Single-residue edits to a nanobody against a carboxypeptidase regulatory-like domain-containing protein

The target was a carboxypeptidase regulatory-like domain-containing protein from Alcaligenaceae.

Target sequence: MMKTIRFRRSLAAMLVFGAGLSVAYADMPPVQQQGNVQFVTGGVGLDESTSMKAAEKDYSLSMVFAKRRDGQNDYTADVPVTITDSKGATVLQTTTGGPYLLVKLPPGTYKITATYDGKAMTRQATVSKGSHDRLGFEW

Starting nanobody, numbered sequentially rather than by an antibody scheme: QLQLVESGGGLVQAGGSMRLSCAASRNVDFMYVGWHRQAPGKQRELVAKILADLPTYADSVKGRFTISRDNTKNTVYLQMNSLKVEDTAVYYCAAREGLLGRPYWGQGTQVTVSS

All structures and changes in binding described here came from prediction, and none was measured.

(1) The first edit, L54I, altered a CDR2 leucine that rested against the target's Met121, Gly136 and Phe137. The calculation strongly disfavored it, and the starting sequence remained the working design. The variant could not be placed reliably on the target. Since the two side chains are equal in size and similarly hydrophobic, the position of the branch probably mattered.

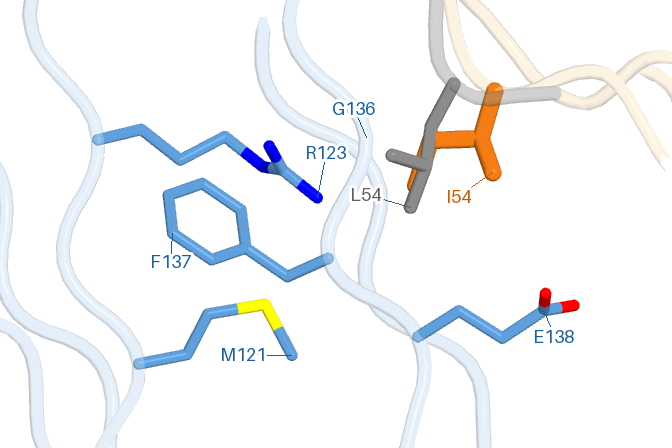
L54I, with the old side chain in gray, the new one in orange, and target residues including Met121, Gly136 and Phe137 in blue. Each close-up shows one of several predicted models, with close polar atoms joined by dashes; the discussion ignores those that don't recur across predictions.

(2) In CDR1, D29T replaced an aspartate that formed a salt bridge with target Arg134 but lay near the like-charged Glu56. By the model, the variant was about as likely to bind as the working design, and it was set aside. Thr29 hydrogen-bonded to both target residues, while binder Tyr32 lost contact with target Tyr75. Gains and losses may have cancelled.

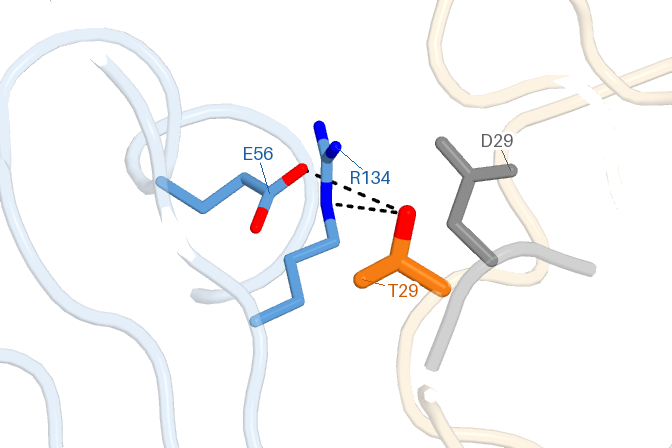
D29T beside target Glu56 and Arg134.

(3) R96S shortened a CDR3 arginine that made a salt bridge to target Asp74 and a backbone hydrogen bond to Tyr75. The calculation was indifferent to the edit, and arginine stayed. Ser96 made no lasting contact with the target, which suggested that the salt bridge had contributed little.

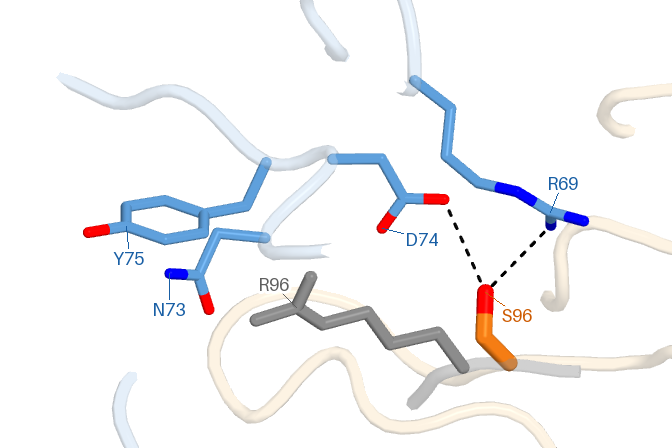
R96S with target Arg69, Asn73, Asp74 and Tyr75.

(4) Binder Leu51, in CDR2, lay against target Val64 and Gly136, and L51V trimmed it by one carbon. The variant was far less likely to bind, by the model, and was dropped. No dependable complex emerged. Valine, shorter and branched nearer the backbone, may have failed to reach across these target strands.

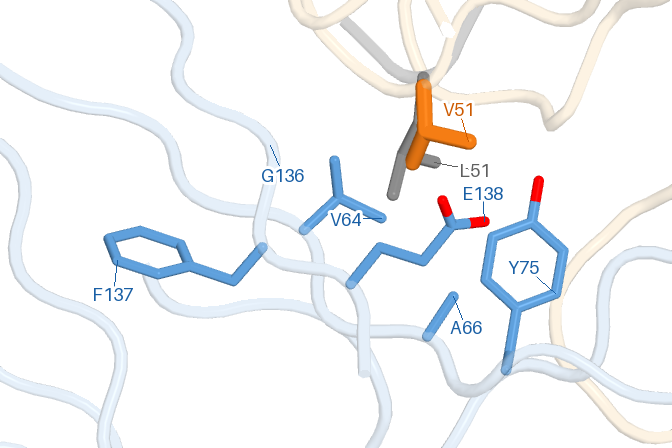
L51V laid onto the earlier design's pose, near target Val64 and Gly136.

(5) A52Y enlarged the neighboring CDR2 alanine, which touched target Arg134 and Leu135. This edit was favored by the calculation and entered the working design. Tyr52 kept both contacts, extended to target Ser62, Met63 and Val64, and hydrogen-bonded to Glu56. Elsewhere, binder Leu100 met target Tyr75, while binder Phe30 left target Ser62 and Leu102. The broader packing and new hydrogen bond plausibly helped in this setting.

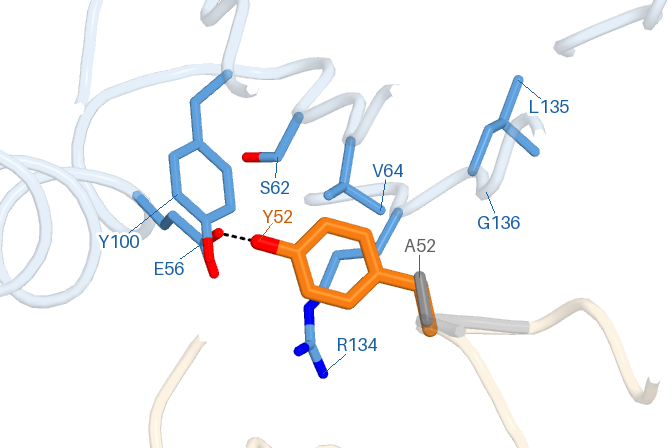
A52Y among target Glu56, Ser62, Val64, Arg134 and Leu135.

(6) E97D shortened a CDR3 glutamate that by now only grazed target Lys53. The model rated the variant less likely to bind, so glutamate was retained. Asp97 nevertheless formed a salt bridge with that lysine. Binder Lys49 also came near target Arg68, a possible source of repulsion, but the contacts did not clearly explain the loss.

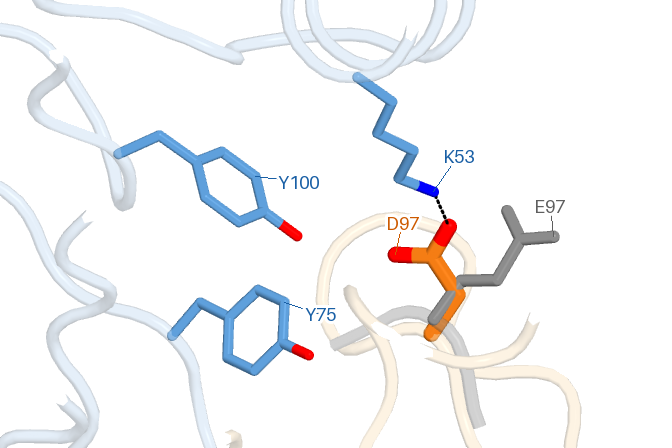
E97D, with the old binder laid onto the new pose, beside target Lys53, Tyr75 and Tyr100.

(7) L99F put an aromatic ring in place of a CDR3 leucine that contacted target Val64, Ala66, Tyr75 and Pro99. It was neither favored nor disfavored by the calculation and was not adopted. Phe99 held the same contacts and added target Asn73 and Asp74. The patch apparently accepted either hydrophobic side chain without rewarding the extra surface.

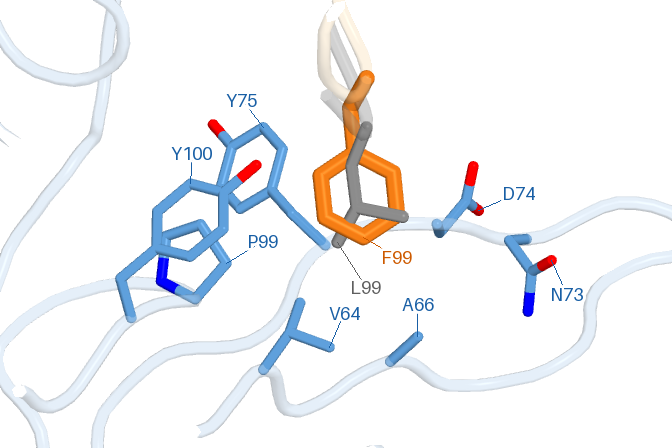
L99F against target Val64, Ala66, Tyr75 and Pro99.

(8) Y52D exchanged the CDR2 tyrosine, which hydrogen-bonded to target Glu56 and covered Ser62, Met63, Val64, Arg134 and Leu135, for aspartate. Binding became far less likely, by the model, and tyrosine stayed. The variant had no well-defined placement. A carboxylate may have been costly so close to the target's acidic Glu56 and nonpolar side chains.

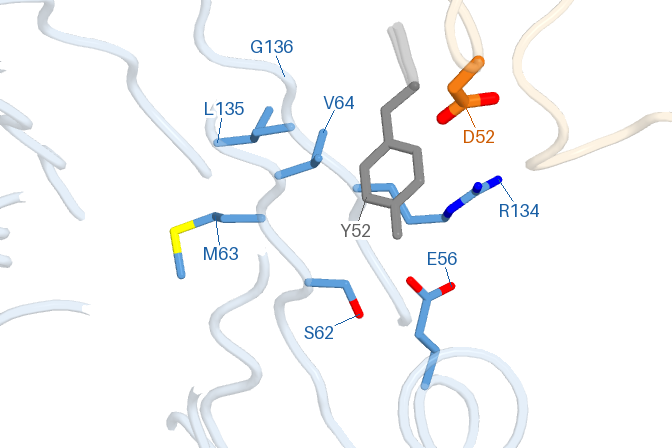
Y52D laid onto the earlier design's pose, near target Glu56, Val64, Arg134 and Leu135.

(9) D29N neutralized binder Asp29, whose contact in the working design was a backbone hydrogen bond to target Arg134. The edit was heavily disfavored by the calculation and was discarded. No trustworthy arrangement of the two proteins was found. Loss of charge alone was a poor explanation, because threonine had been tolerated here, although that was before A52Y. The cause remained unclear.

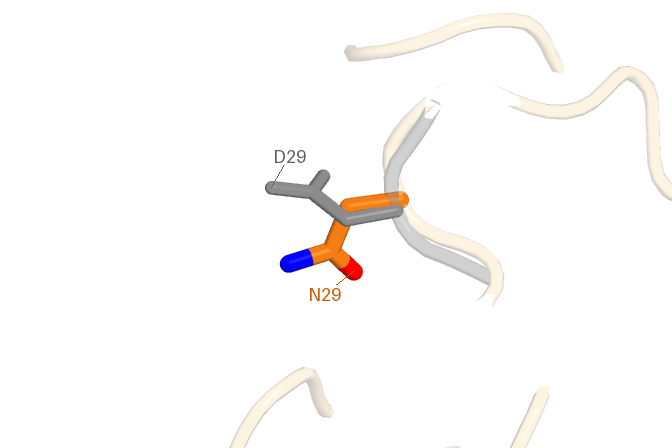
D29N laid onto the earlier design's pose, with no target residue close enough to be drawn.

(10) L100G removed the CDR3 side chain that leaned on target Gly45 and Tyr75. The model judged this variant much less likely to bind, and leucine was kept. Its contacts could not be assigned with confidence. Glycine both gives up hydrophobic packing and loosens a loop, and either effect could have been responsible.

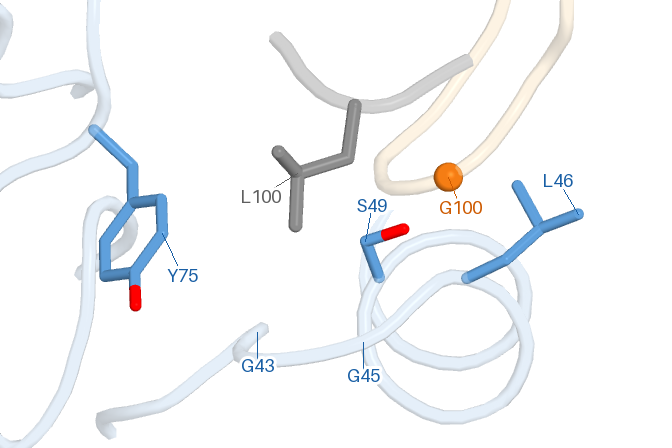
L100G laid onto the earlier design's pose, near target Gly45, Leu46, Ser49 and Tyr75.

(11) L54H introduced a polar ring where binder Leu54 met target Met121, Gly136 and Phe137. The calculation disfavored it by a wide margin, leaving the working design unchanged. No convincing bound structure resulted. Histidine, flat and able to hydrogen-bond, was presumably a poor match in both shape and polarity for this nonpolar patch.

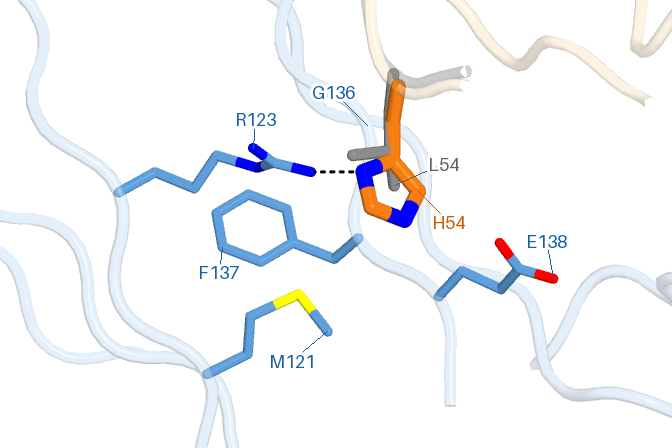
L54H with target Met121, Arg123, Gly136 and Phe137.

(12) Y52L substituted leucine for the CDR2 tyrosine that reached target Glu56 and spanned Ser62 to Val64, Arg134 and Leu135. By the model, the variant was far less likely to bind, and it was not carried forward. Its position on the target was unresolved. Hydrophobicity seemed insufficient here, and a branched side chain may have fitted badly where a flat ring or a methyl group could sit.

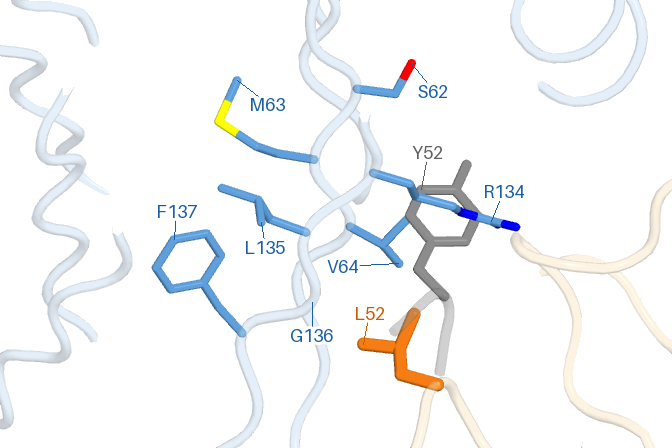
Y52L beside target Ser62, Met63, Val64, Arg134 and Leu135.

(13) L54K placed a positive charge at the CDR2 leucine's contact with target Met121, Gly136 and Phe137. The calculation sharply disfavored the edit, and Leu54 remained. The model offered no reliable complex. Lysine would probably have had to shed water against a nonpolar surface, with target Arg123 nearby.

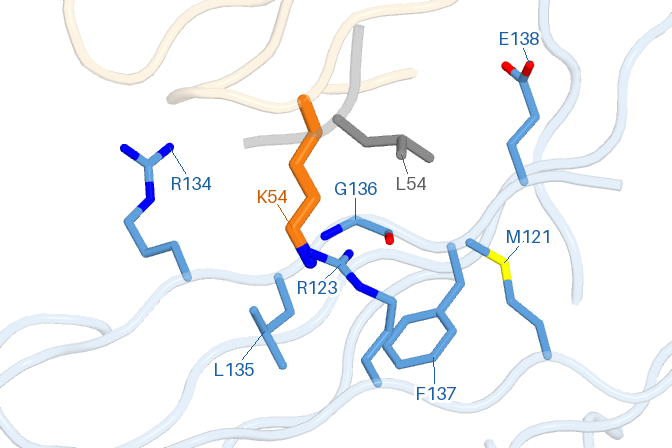
L54K laid onto the earlier design's pose, near target Met121, Arg123, Gly136 and Phe137.

(14) F30D replaced a CDR1 phenylalanine, then resting on target Arg134, with aspartate. The variant was more likely to bind, by the model, and became the working design. Asp30 made a backbone hydrogen bond to target Lys53, and binder Leu51 regained contact with target Gly136. A small acidic residue may have suited the neighborhood of target Lys53 and Arg134 better than a bulky ring, although no salt bridge appeared.

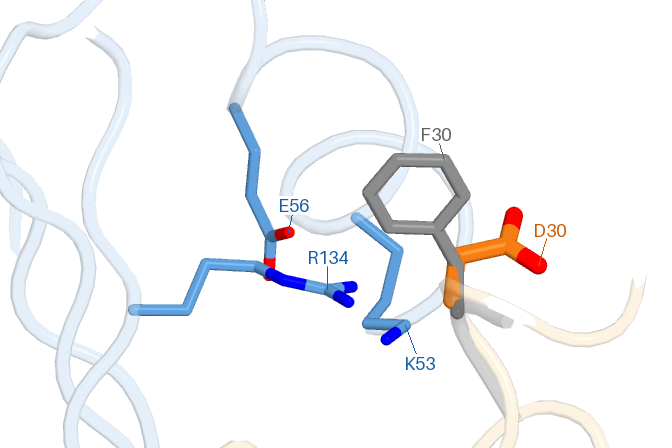
F30D with target Lys53, Glu56 and Arg134.

(15) R96K preserved the charge of binder Arg96, which at this stage had no persistent partner on the target. The modelled likelihood of binding was essentially unchanged, and the edit was left out. Lys96 merely brushed target Asn73. Together with R96S, this implied that the interface depended little on this side chain.

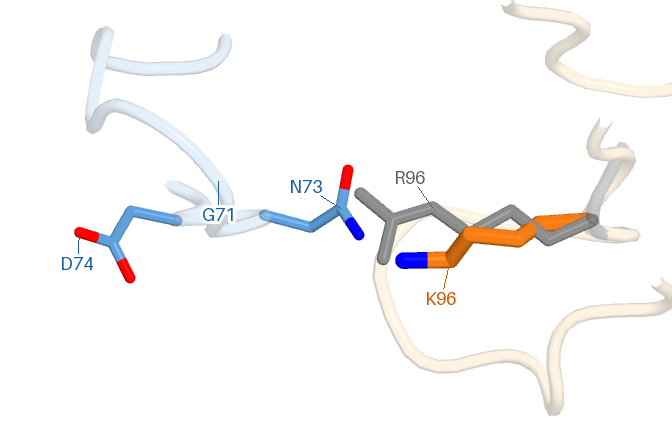
R96K near target Gly71, Asn73 and Asp74.

(16) Y57Q changed a CDR2 tyrosine in marginal contact with target Arg68. The calculation favored neither version, so tyrosine stayed. Gln57 touched the same arginine just as lightly, and binder Thr56 gained a hydrogen bond to target Glu138. The aromatic ring thus seemed to add little.

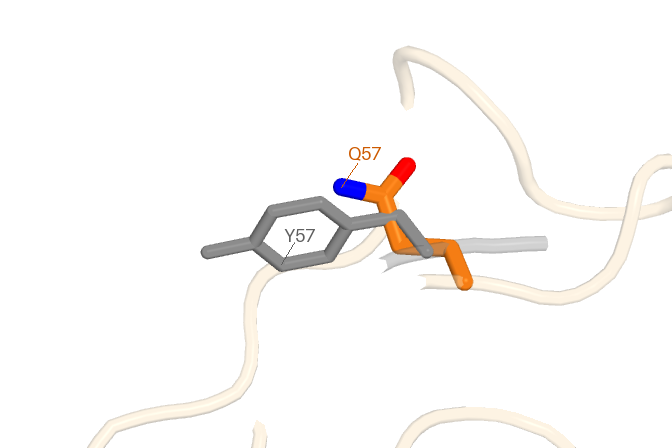
Y57Q, with no target residue near enough to be drawn.

(17) L54W brought the largest side chain to the site where binder Leu54 touched target Met121, Gly136 and Phe137. It was strongly disfavored by the calculation and was rejected. Trp54 lay against target Arg123 and Gly136, having lost Met121 and Phe137, and a hydrogen bond gained between binder Thr56 and target Glu138 did not compensate. All four replacements pointed to a site that fitted leucine's shape closely.

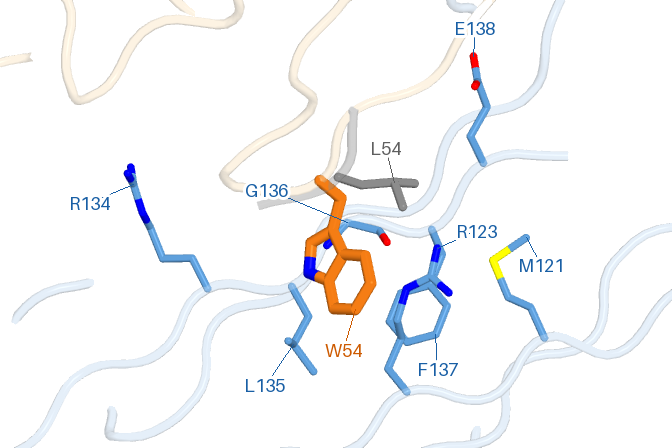
L54W among target Met121, Arg123, Gly136 and Phe137.

(18) Y52A restored alanine in place of the CDR2 tyrosine, which still bonded to target Glu56 and covered Ser62 to Val64, Arg134 and Leu135. The calculation favored the edit, and it was kept. Ala52 touched only target Arg134 and Leu135. However, binder Tyr32 traded a hydrogen bond with target Tyr100 for packing against Val64, binder Thr56 bonded to target Glu138, and binder Leu100 reached target Ser49. Only F30D distinguished this comparison from variant 5, so the preference at position 52 appeared to depend on residue 30. With Asp30 present, alanine may have let the binder's loops settle more closely.

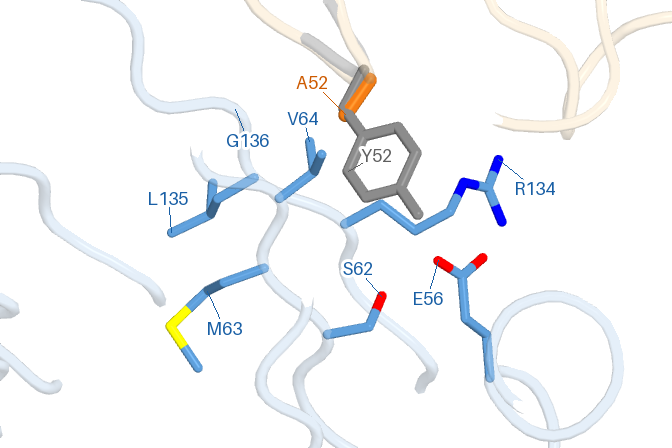
Y52A with target Glu56, Ser62, Val64, Arg134 and Leu135.

Variant 18 was the best design overall and differed from the start by F30D alone. By the model, it was far more likely to bind than the starting nanobody, although its interface was predicted with only moderate confidence.

Final sequence: QLQLVESGGGLVQAGGSMRLSCAASRNVDDMYVGWHRQAPGKQRELVAKILADLPTYADSVKGRFTISRDNTKNTVYLQMNSLKVEDTAVYYCAAREGLLGRPYWGQGTQVTVSS

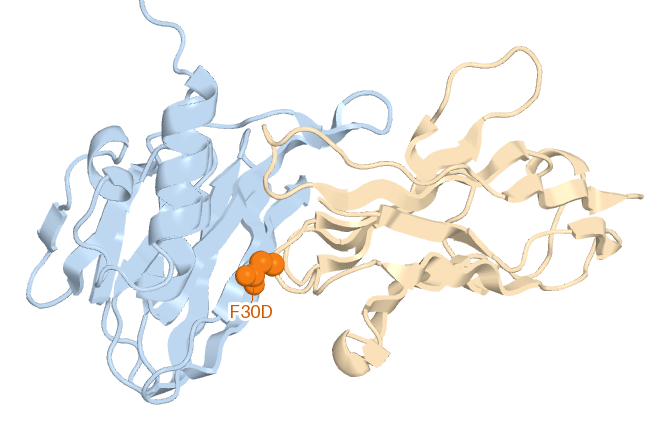
The whole final complex, with the target in pale blue, the binder in pale orange and the side chain changed by F30D as orange spheres.

The predictions favored a binder that laid CDR2 along the target's strands, with Leu51 against target Val64 and Gly136, and binder Leu54 against target Met121, Gly136 and Phe137. Salt bridges from binder Lys49 to target Glu138 and from binder Asp53 to target Arg123 accompanied this packing, though neither was tested by an edit. In CDR3, Leu99 and Leu100 gathered around target Tyr75, with phenylalanine an acceptable alternative at 99. In CDR1, aspartate was preferred to phenylalanine at position 30, near target Lys53, and with it alanine was preferred to tyrosine at binder position 52.

The calculation weighed against valine at binder position 51, every tested replacement of Leu54, aspartate or leucine at 52, glycine at 100, asparagine at 29 and, less severely, aspartate at 97. Positions 57 and 96 tolerated the edits tried. Overall, predicted binding appeared to depend more on closely fitting side chains than on extra bulk or an added salt bridge.